# Tracing mutations across a minibinder interface

The target was a bacterial Pleckstrin homology domain-containing protein.

Target sequence: MAELVREGPNLVVKLSAVEKAEAFHNDIRIPWSAVQSITVLDDAIHAVHGLKLPGSRLPGVFAIGTFKSANGTLFAAVHHHTPRGIKVTLLGEPYDTLIIGTPKPEEVIASLKQLGPG

Starting minibinder sequence: GPDFSDVEGGSYEQRRNFFAAIYGMFKNDPELQRRVKRNPQIRRYYEEAKRRAEEFEREDRRRNQ

Predicted structure:
Amino acid sequence: MAELVREGPNLVVKLSAVEKAEAFHNDIRIPWSAVQSITVLDDAIHAVHGLKLPGSRLPGVFAIGTFKSANGTLFAAVHHHTPRGIKVTLLGEPYDTLIIGTPKPEEVIASLKQLGPG
Amino acid sequence: GPDFSDVEGGSYEQRRNFFAAIYGMFKNDPELQRRVKRNPQIRRYYEEAKRRAEEFEREDRRRNQ
Repeated sequence: MAELVREGPNLVVKLSAVEKAEAFHNDIRIPWSAVQSITVLDDAIHAVHGLKLPGSRLPGVFAIGTFKSANGTLFAAVHHHTPRGIKVTLLGEPYDTLIIGTPKPEEVIASLKQLGPG
Repeated sequence: GPDFSDVEGGSYEQRRNFFAAIYGMFKNDPELQRRVKRNPQIRRYYEEAKRRAEEFEREDRRRNQ
């Protein structure tokens, strides 16, 4: 399962070896200063709905990898077992948005914010 | 059929690992197996990922001979 953690000044999307294969992507490291918002999603898999999907998404089952639209670039890591998640909006980064499935999104968000700016 | 064009540009190992991961996800998940039985689009996606994963397994064996 993909995880959102803080490692020093960075927000990190940690992917298992299996998830790296599914996503066609390595871990993502983003400066914490680039984060505009972090919010809970009650239905993360359907929040990817309507985005262009070049073969890394199956509706209702999973969405993992990079998704491009006219409005920006999204990284998603969501599976049907974990419908709740976290939406992160970013400024000045290659990705505009992260959507990460997690069973306890409120706890994760609280943990990320407790570490402060740096 | 399923569009895997964004994966086809990867290396041999990247493509092999992708299809093995997708096949493994379905193979080990009873709920996904029920969806495979009920939903033709999900079944087509699964069957193609399985076919590709098995092809890579055969090719790996040939390369290791």

Every structure and outcome described here was predicted by a model, not measured in an experiment.

## The binder's N-terminal loop and first helix

The first mutant carried p.Gly10Lys/p.Glu54Arg. The binder's Gly10, in the N-terminal loop, had only grazed target Phe24, while Glu54, in helix 3, had made no lasting contact. In the computational screen, the pair was predicted to strengthen binding. Lys10 packed against target Phe24, and Arg54 stayed out of the interface. Lysine's methylene chain may have covered the ring as glycine could not, though neither mutation was tested alone. Both were carried forward in the best design so far, which was replaced only when a mutant outranked it.

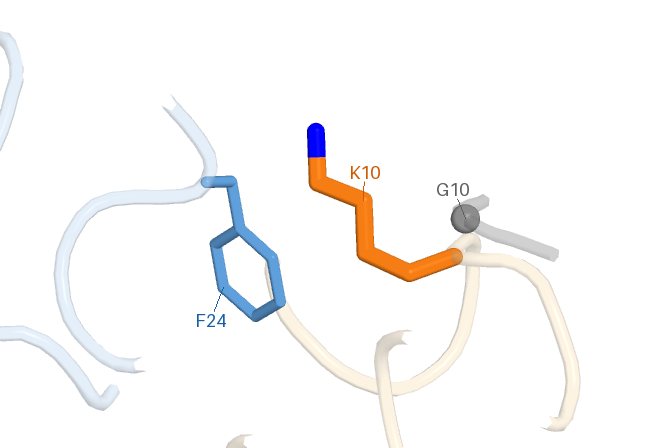
The binder's p.Gly10Lys beside target Phe24, with the old side chain in gray, the new one in orange and the target in blue. Each close-up shows one of several predicted models, with close polar atoms joined by dashes; the text follows the consensus of the predictions, so the two can differ.

In p.Asp6Phe/p.Ala21Val, the binder gave up Asp6, which had rested on target Pro54, and Ala21 of helix 1, which had rested on target Glu22. Predicted affinity declined from that of the best design so far. Phe6 lay against target Phe24 and Ser56, and Val21 reached target Val18, Ala21 and Glu22. These broader contacts did not explain the decline.

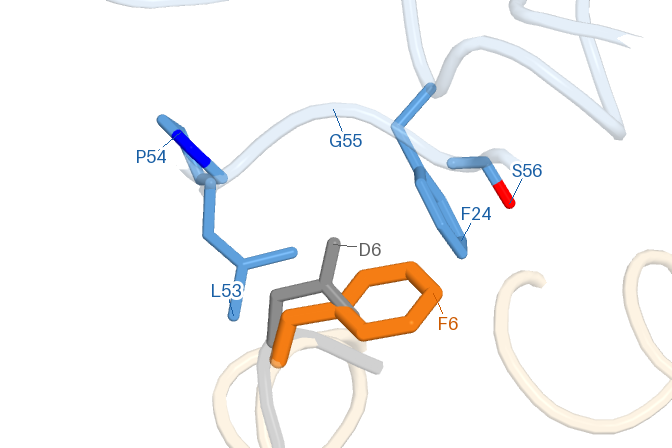
The binder's p.Asp6Phe near target Phe24, Pro54 and Ser56.

The mutant p.Asp6Ile/p.Ala21Val changed the same neighbors of target Pro54 and Glu22. Benchmarked against the best design so far, it ranked about equally for predicted binding and was set aside. Ile6 touched target Phe24, Pro54, Gly55 and Ser56, while Val21 touched target Val18 and Ala21. Because only position 6 differed from the previous mutant, isoleucine appeared to suit it better than phenylalanine, perhaps by being less bulky.

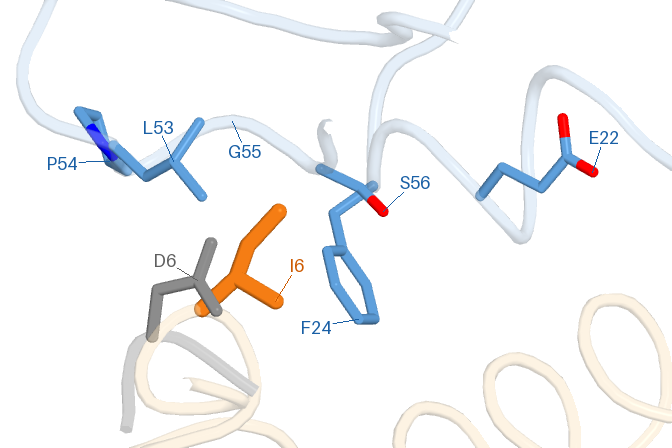
The binder's p.Asp6Ile near target Phe24 and Leu53 through Ser56.

Next, p.Ala21Ile/p.Asp29His replaced the binder's Ala21, beside target Glu22, and Asp29, a loop residue that had hydrogen-bonded to target His80 and His81. The complex was predicted to be far looser than with the best design so far. The binder could not be placed reliably, leaving no new contacts to interpret. A carboxylate is a good partner for histidine, so its loss was a plausible cause, as was crowding by Ile21.

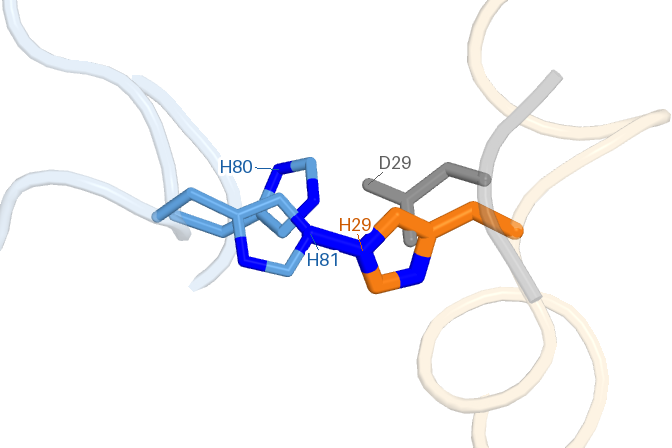
The binder's p.Asp29His with target His80 and His81.

Both mutations in p.Gln14Arg/p.Asn17Trp fell in binder helix 1, where Gln14 had leaned on target Phe24 and Asn17 had brushed target Ala21. After these changes, computed affinity was far lower. No dependable bound arrangement emerged. The larger side chains may have kept the helix from settling against the target, but their effects could not be separated.

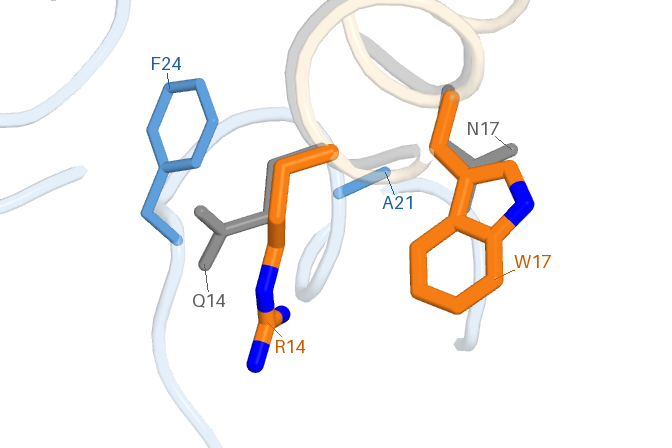
The binder's p.Gln14Arg/p.Asn17Trp with target Ala21 and Phe24.

## Target Leu58, Phe62 and the nearby loop

The mutant p.Asp3Ser/p.Tyr45Trp altered the binder's Asp3, a loop residue without a steady partner, and Tyr45, which had packed from helix 3 onto target Leu58 and Phe62. The screen predicted much weaker binding. Trp45 kept both partners and Ser3 skimmed target Lys52, while target Val61 exchanged its contact with binder Ile42 for one with Arg35. The larger indole may have shifted helix 3, although such modest changes hardly explained so large a drop.

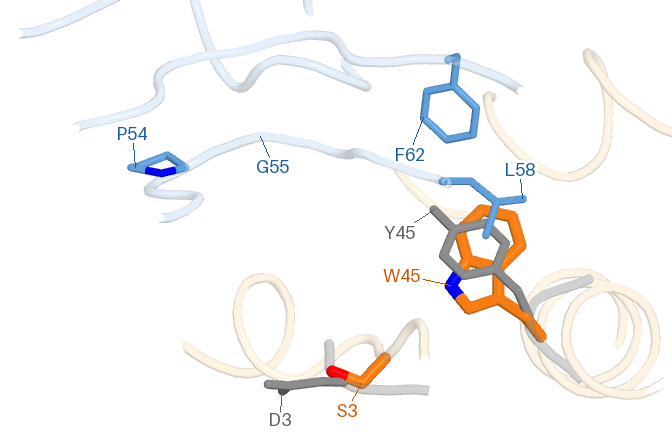
The binder's p.Asp3Ser/p.Tyr45Trp with target Pro54, Gly55, Leu58 and Phe62.

In p.Asp3Phe/p.Ile22Met, the binder's unengaged Asp3 changed along with Ile22, which had met target Phe62 from helix 1. Predicted affinity showed no real departure from the best design so far, and neither mutation was kept. Met22 preserved the contact with target Phe62 and added Glu22, suggesting that another sizable hydrophobic residue could serve here. Phe3 formed a backbone-to-backbone hydrogen bond with target Gly55, without evident benefit.

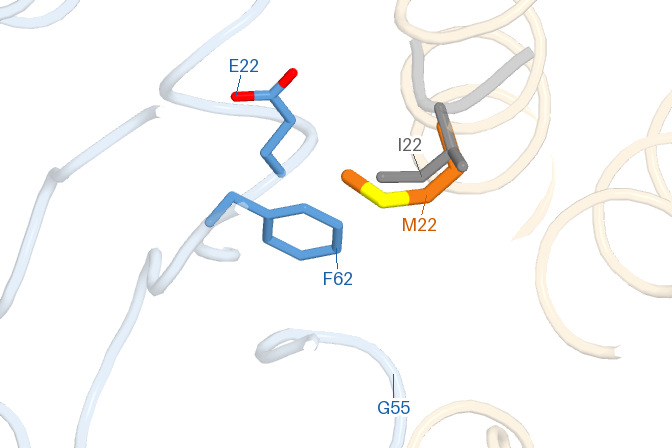
The binder's p.Ile22Met with target Glu22, Gly55 and Phe62.

The pair p.Asp29Ser/p.Ile42Leu replaced the binder's partner for target His80 and His81, together with Ile42, which had spanned target Leu58 and Val61. This mutant ranked below the best design so far for predicted binding. Ser29 scarcely reached target His80, and Leu42 held only target Leu58. Binder Ala21 also lost target Glu22, and binder Glu31 lost target His80. Short, neutral serine probably could not stand in for aspartate, though thinner packing at position 42 may have contributed.

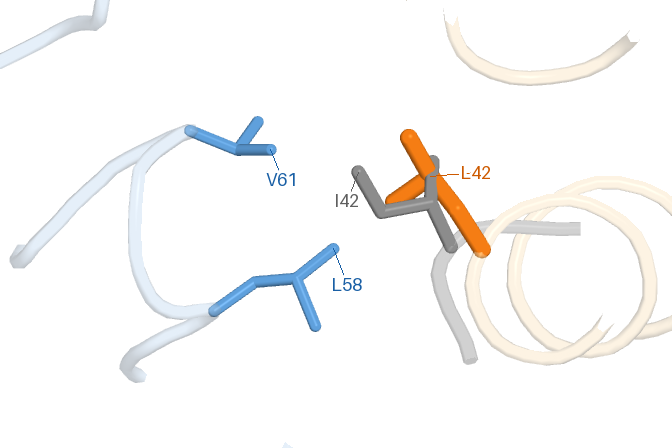
The binder's p.Ile42Leu beside target Leu58 and Val61.

In the binder's N-terminal loop, p.Ser5Asn/p.Asp6Arg changed Ser5, which had no regular contact, and Asp6, next to target Pro54. The modelled complex was about as tight as with the best design so far, so the pair was dropped. Asn5 remained unengaged, and Arg6 still lay on target Pro54. Tolerance of this charge reversal suggested that position 6 did not need to be negative.

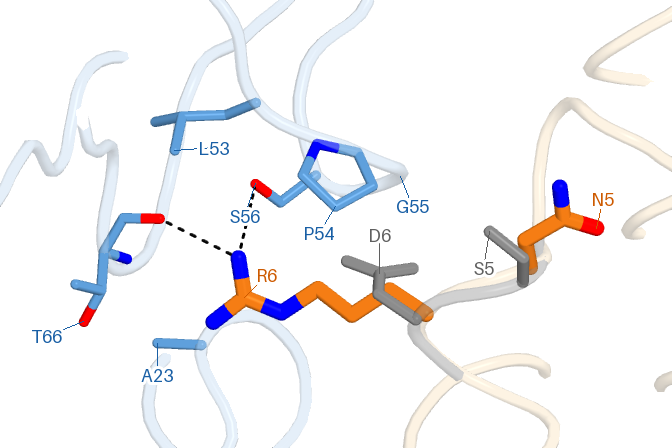
The binder's p.Ser5Asn/p.Asp6Arg near target Leu53 through Ser56.

The mutant p.Phe18Ser/p.Met25Lys changed binder helix 1, where Phe18 had packed against target Glu22 and Phe24, and Met25 against target Phe62. Afterward, expected affinity was far lower. The model found no trustworthy placement for the binder. Serine would remove a broad nonpolar surface, and lysine would bring a charge to a hydrophobic patch, so either could have been responsible.

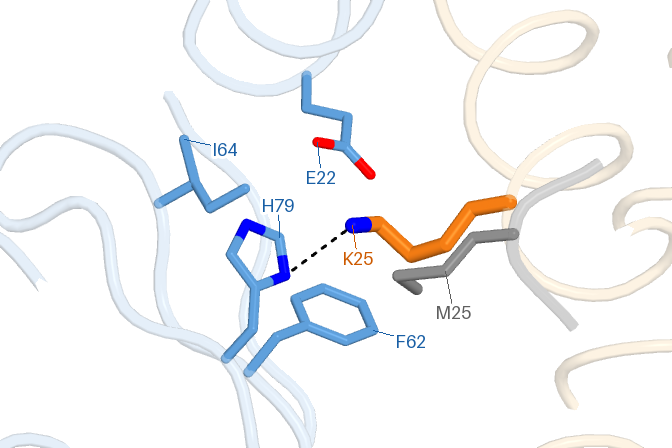
The binder's p.Met25Lys with target Glu22, Phe62, Ile64 and His79.

With p.Glu31Asp/p.Tyr45Gln, the changes fell on binder Glu31, which had touched target His80 from helix 2, and Tyr45, over target Leu58 and Phe62. In the screen, they were predicted to weaken binding. Asp31 retained target His80, but Gln45 only brushed target Arg57 and Leu58; elsewhere, binder Ile22 picked up target Glu22. Taken with the tryptophan mutant, this suggested that position 45 favored a ring of about tyrosine's size.

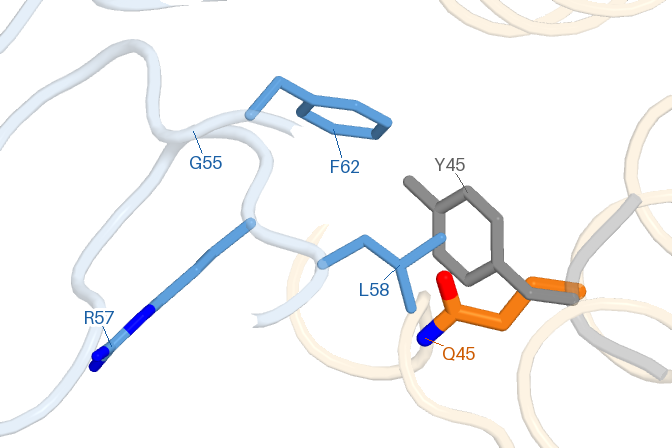
The binder's p.Tyr45Gln with target Arg57, Leu58 and Phe62.

## The binder's first and second helices

In p.Phe18His/p.Ala21Thr, both original binder residues had touched target Glu22, and Phe18 had also touched target Phe24. Predicted affinity fell steeply from the best design so far. His18 kept those partners and hydrogen-bonded to the backbone of target Ala21, while Thr21 met target Val18 and Glu22. However, binder Ile22 came away from target Phe62. A new hydrogen bond may not repay the cost of stripping water from polar groups and disturbing nearby packing.

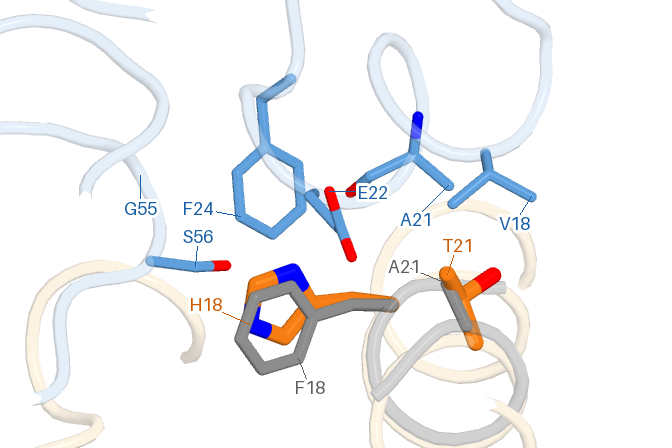
The binder's p.Phe18His/p.Ala21Thr with target Val18, Ala21, Glu22 and Phe24.

The mutant p.Phe18Thr/p.Ala21Tyr revisited those binder positions opposite target Glu22 and Phe24. Against the best design so far, it ranked far lower for predicted binding. Its position on the target was too uncertain to yield contacts. An aromatic ring at position 21 apparently could not replace the one at 18, perhaps because it added bulk where there was little room.

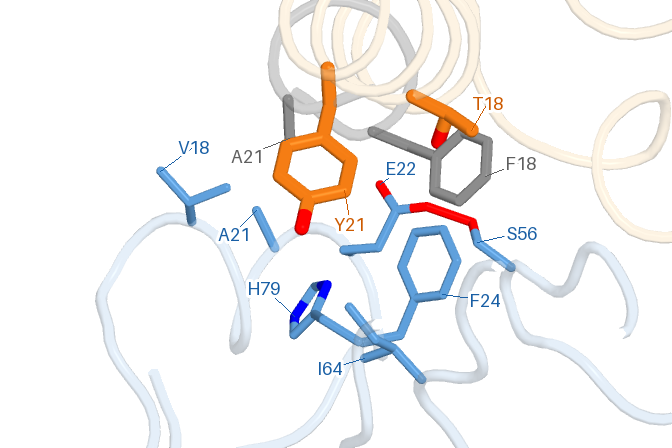
The binder's p.Phe18Thr/p.Ala21Tyr with target Val18, Ala21, Glu22 and Phe24.

Next came p.Asp6His/p.Met25Val, at binder residues that had contacted target Pro54 and Phe62, respectively. The complex was predicted to be about as tight as with the best design so far, and the mutant was not retained. His6 lightly touched target Phe24, Pro54 and Ser56, and Val25 grazed target Val18 and Glu22. Binder Ile22 took over from Ala21 against target Glu22. Position 25 seemed to accept a smaller nonpolar residue, unless the mutations offset each other.

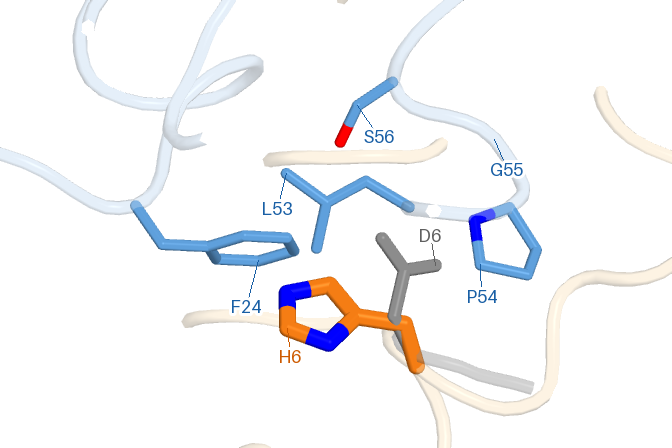
The binder's p.Asp6His near target Phe24, Pro54 and Ser56.

The pair p.Ser5Leu/p.Leu32Gln altered the binder's unengaged Ser5 and its Leu32, which had sat against target Val61 and His80 from helix 2. After these mutations, modelled affinity was far lower. No convincing binding mode was found. Since only Leu32 had steadily contacted the target, making it polar was the likelier cause, though Leu5 could not be excluded.

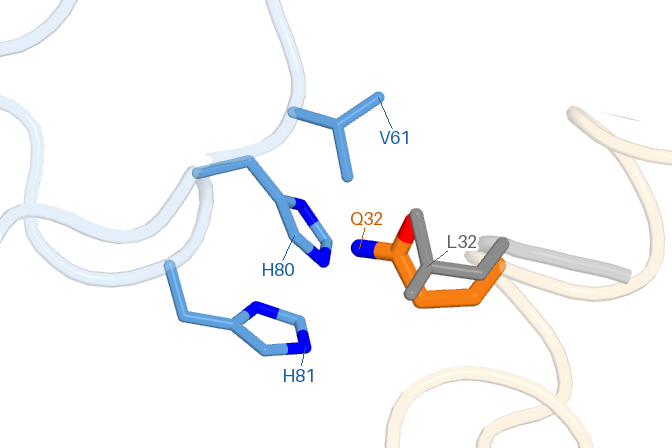
The binder's p.Leu32Gln, laid onto the earlier design's pose, with target Val61, His80 and His81.

## The target surface from Lys52 to Ser56

In p.Asp6Phe/p.Lys10Gln, the binder's loop lost Asp6, beside target Pro54, and Lys10, beside target Phe24. The screen predicted weaker binding. Phe6 spread over target Phe24, Pro54, Gly55 and Ser56, and Gln10 still met target Phe24, so the contacts offered no clear explanation. Phe6 had now accompanied a decline with different companion mutations, suggesting a poor fit despite its wide reach.

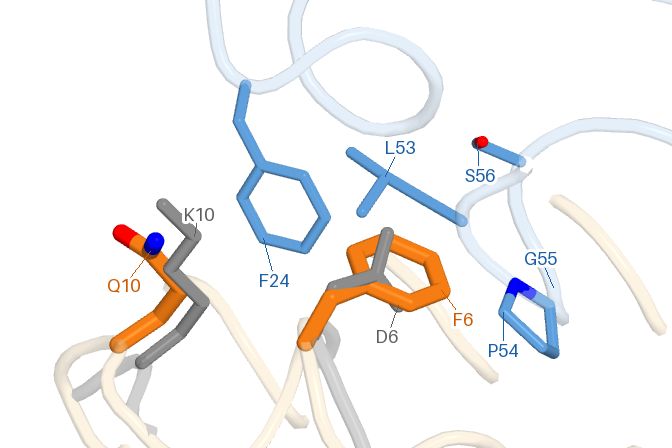
The binder's p.Asp6Phe/p.Lys10Gln with target Phe24 and Leu53 through Ser56.

The mutant p.Asp6Gln/p.Asn17Arg changed the binder's contact with target Pro54 and its faint one with target Ala21. Predicted affinity stayed close to that of the best design so far, which remained in place. Gln6 packed against target Lys52 and hydrogen-bonded to its backbone, while Arg17 merely brushed target Ala21. Trading one loop contact for another apparently brought little net gain.

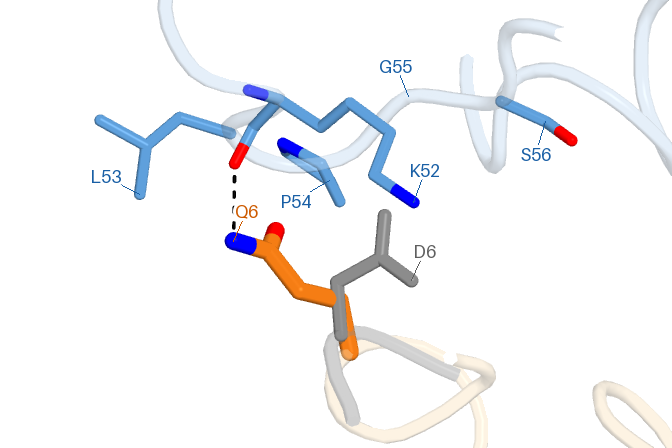
The binder's p.Asp6Gln near target Lys52 through Ser56.

In p.Asp3Arg/p.Ile22Ala, the binder's free Asp3 changed together with Ile22, the neighbor of target Phe62. This mutant ranked lower for predicted binding than the best design so far. Arg3 just reached target Lys52, and Ala22 lost target Phe62, only grazing Glu22. Binder Lys10, Ala21 and Gln41 gained contacts with target Pro54, Val18 and Leu58, respectively. These probably could not replace the packing that isoleucine or methionine had supplied.

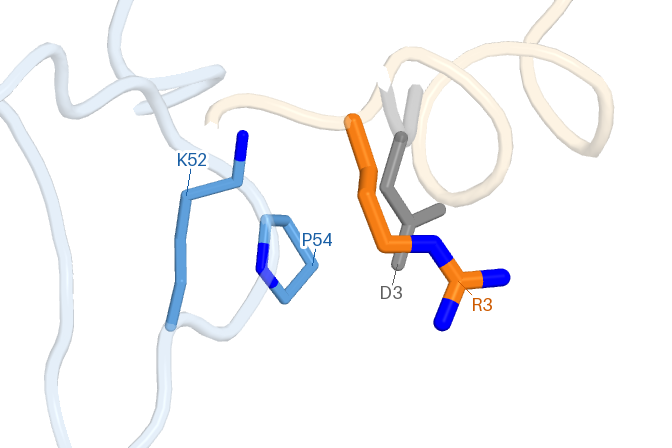
The binder's p.Asp3Arg with target Lys52 and Pro54.

The pair p.Asp3Asn/p.Asp6His replaced binder Asp3, which had lacked a steady partner, and Asp6, which had lain on target Pro54. The complex was predicted to be tighter than with the best design so far, and both mutations were kept. His6 held target Pro54 and hydrogen-bonded to target Ser56, Asn3 stayed unengaged, and binder Met25 gained target His79. The hydrogen bond or the reduced negative charge may have helped. His6 could not take sole credit, having brought no net gain alongside Val25.

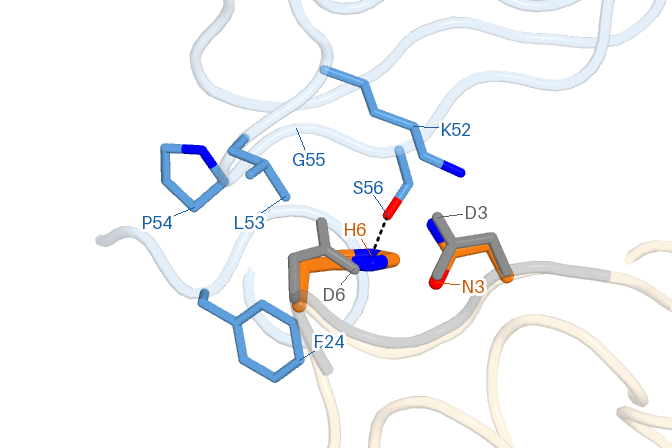
The binder's p.Asp3Asn/p.Asp6His with target Phe24 and Lys52 through Ser56.

## The interface as a whole

The best design overall carried p.Asp3Asn/p.Asp6His/p.Gly10Lys/p.Glu54Arg. It ranked far above the starting design for predicted binding, although its interface was modelled with only moderate confidence.

Final minibinder sequence: GPNFSHVEGKSYEQRRNFFAAIYGMFKNDPELQRRVKRNPQIRRYYEEAKRRAREFEREDRRRNQ

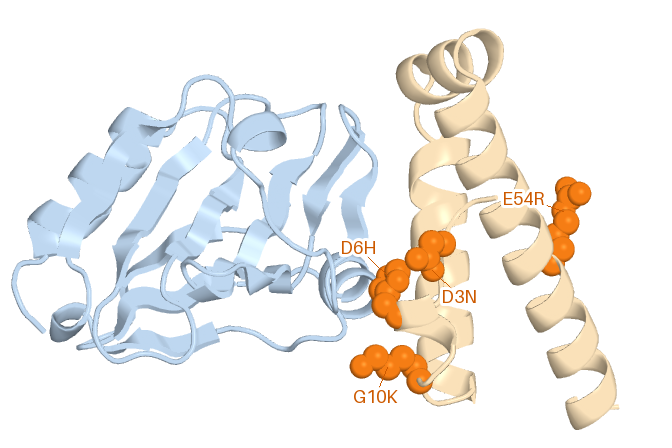
The whole final complex, with the target in pale blue, the binder in pale orange and side chains that differ from the start as orange spheres.

The predictions favored keeping the binder's hydrophobic face: Phe18 against target Glu22 and Phe24, isoleucine or methionine at position 22 against target Phe62, Leu32 against target Val61 and His80, Ile42 against target Leu58 and Val61, and Tyr45 against target Leu58 and Phe62. They also favored a small residue at binder position 21, a nonpolar one at 25, and Asp29 as the hydrogen-bond partner of target His80 and His81. Because mutations came in pairs, these preferences remained inferences.

The binder's N-terminal loop offered the most room for change. There the predictions favored Lys10 against target Phe24 and His6 against target Pro54 and Ser56, each with its companion mutation. They argued against phenylalanine at position 6, polar replacements on the hydrophobic face, loss of the Asp29 carboxylate, and substantial added bulk at 21, at 45, or at 14 and 17 together. Extra contacts alone were a poor guide to what this target was predicted to prefer.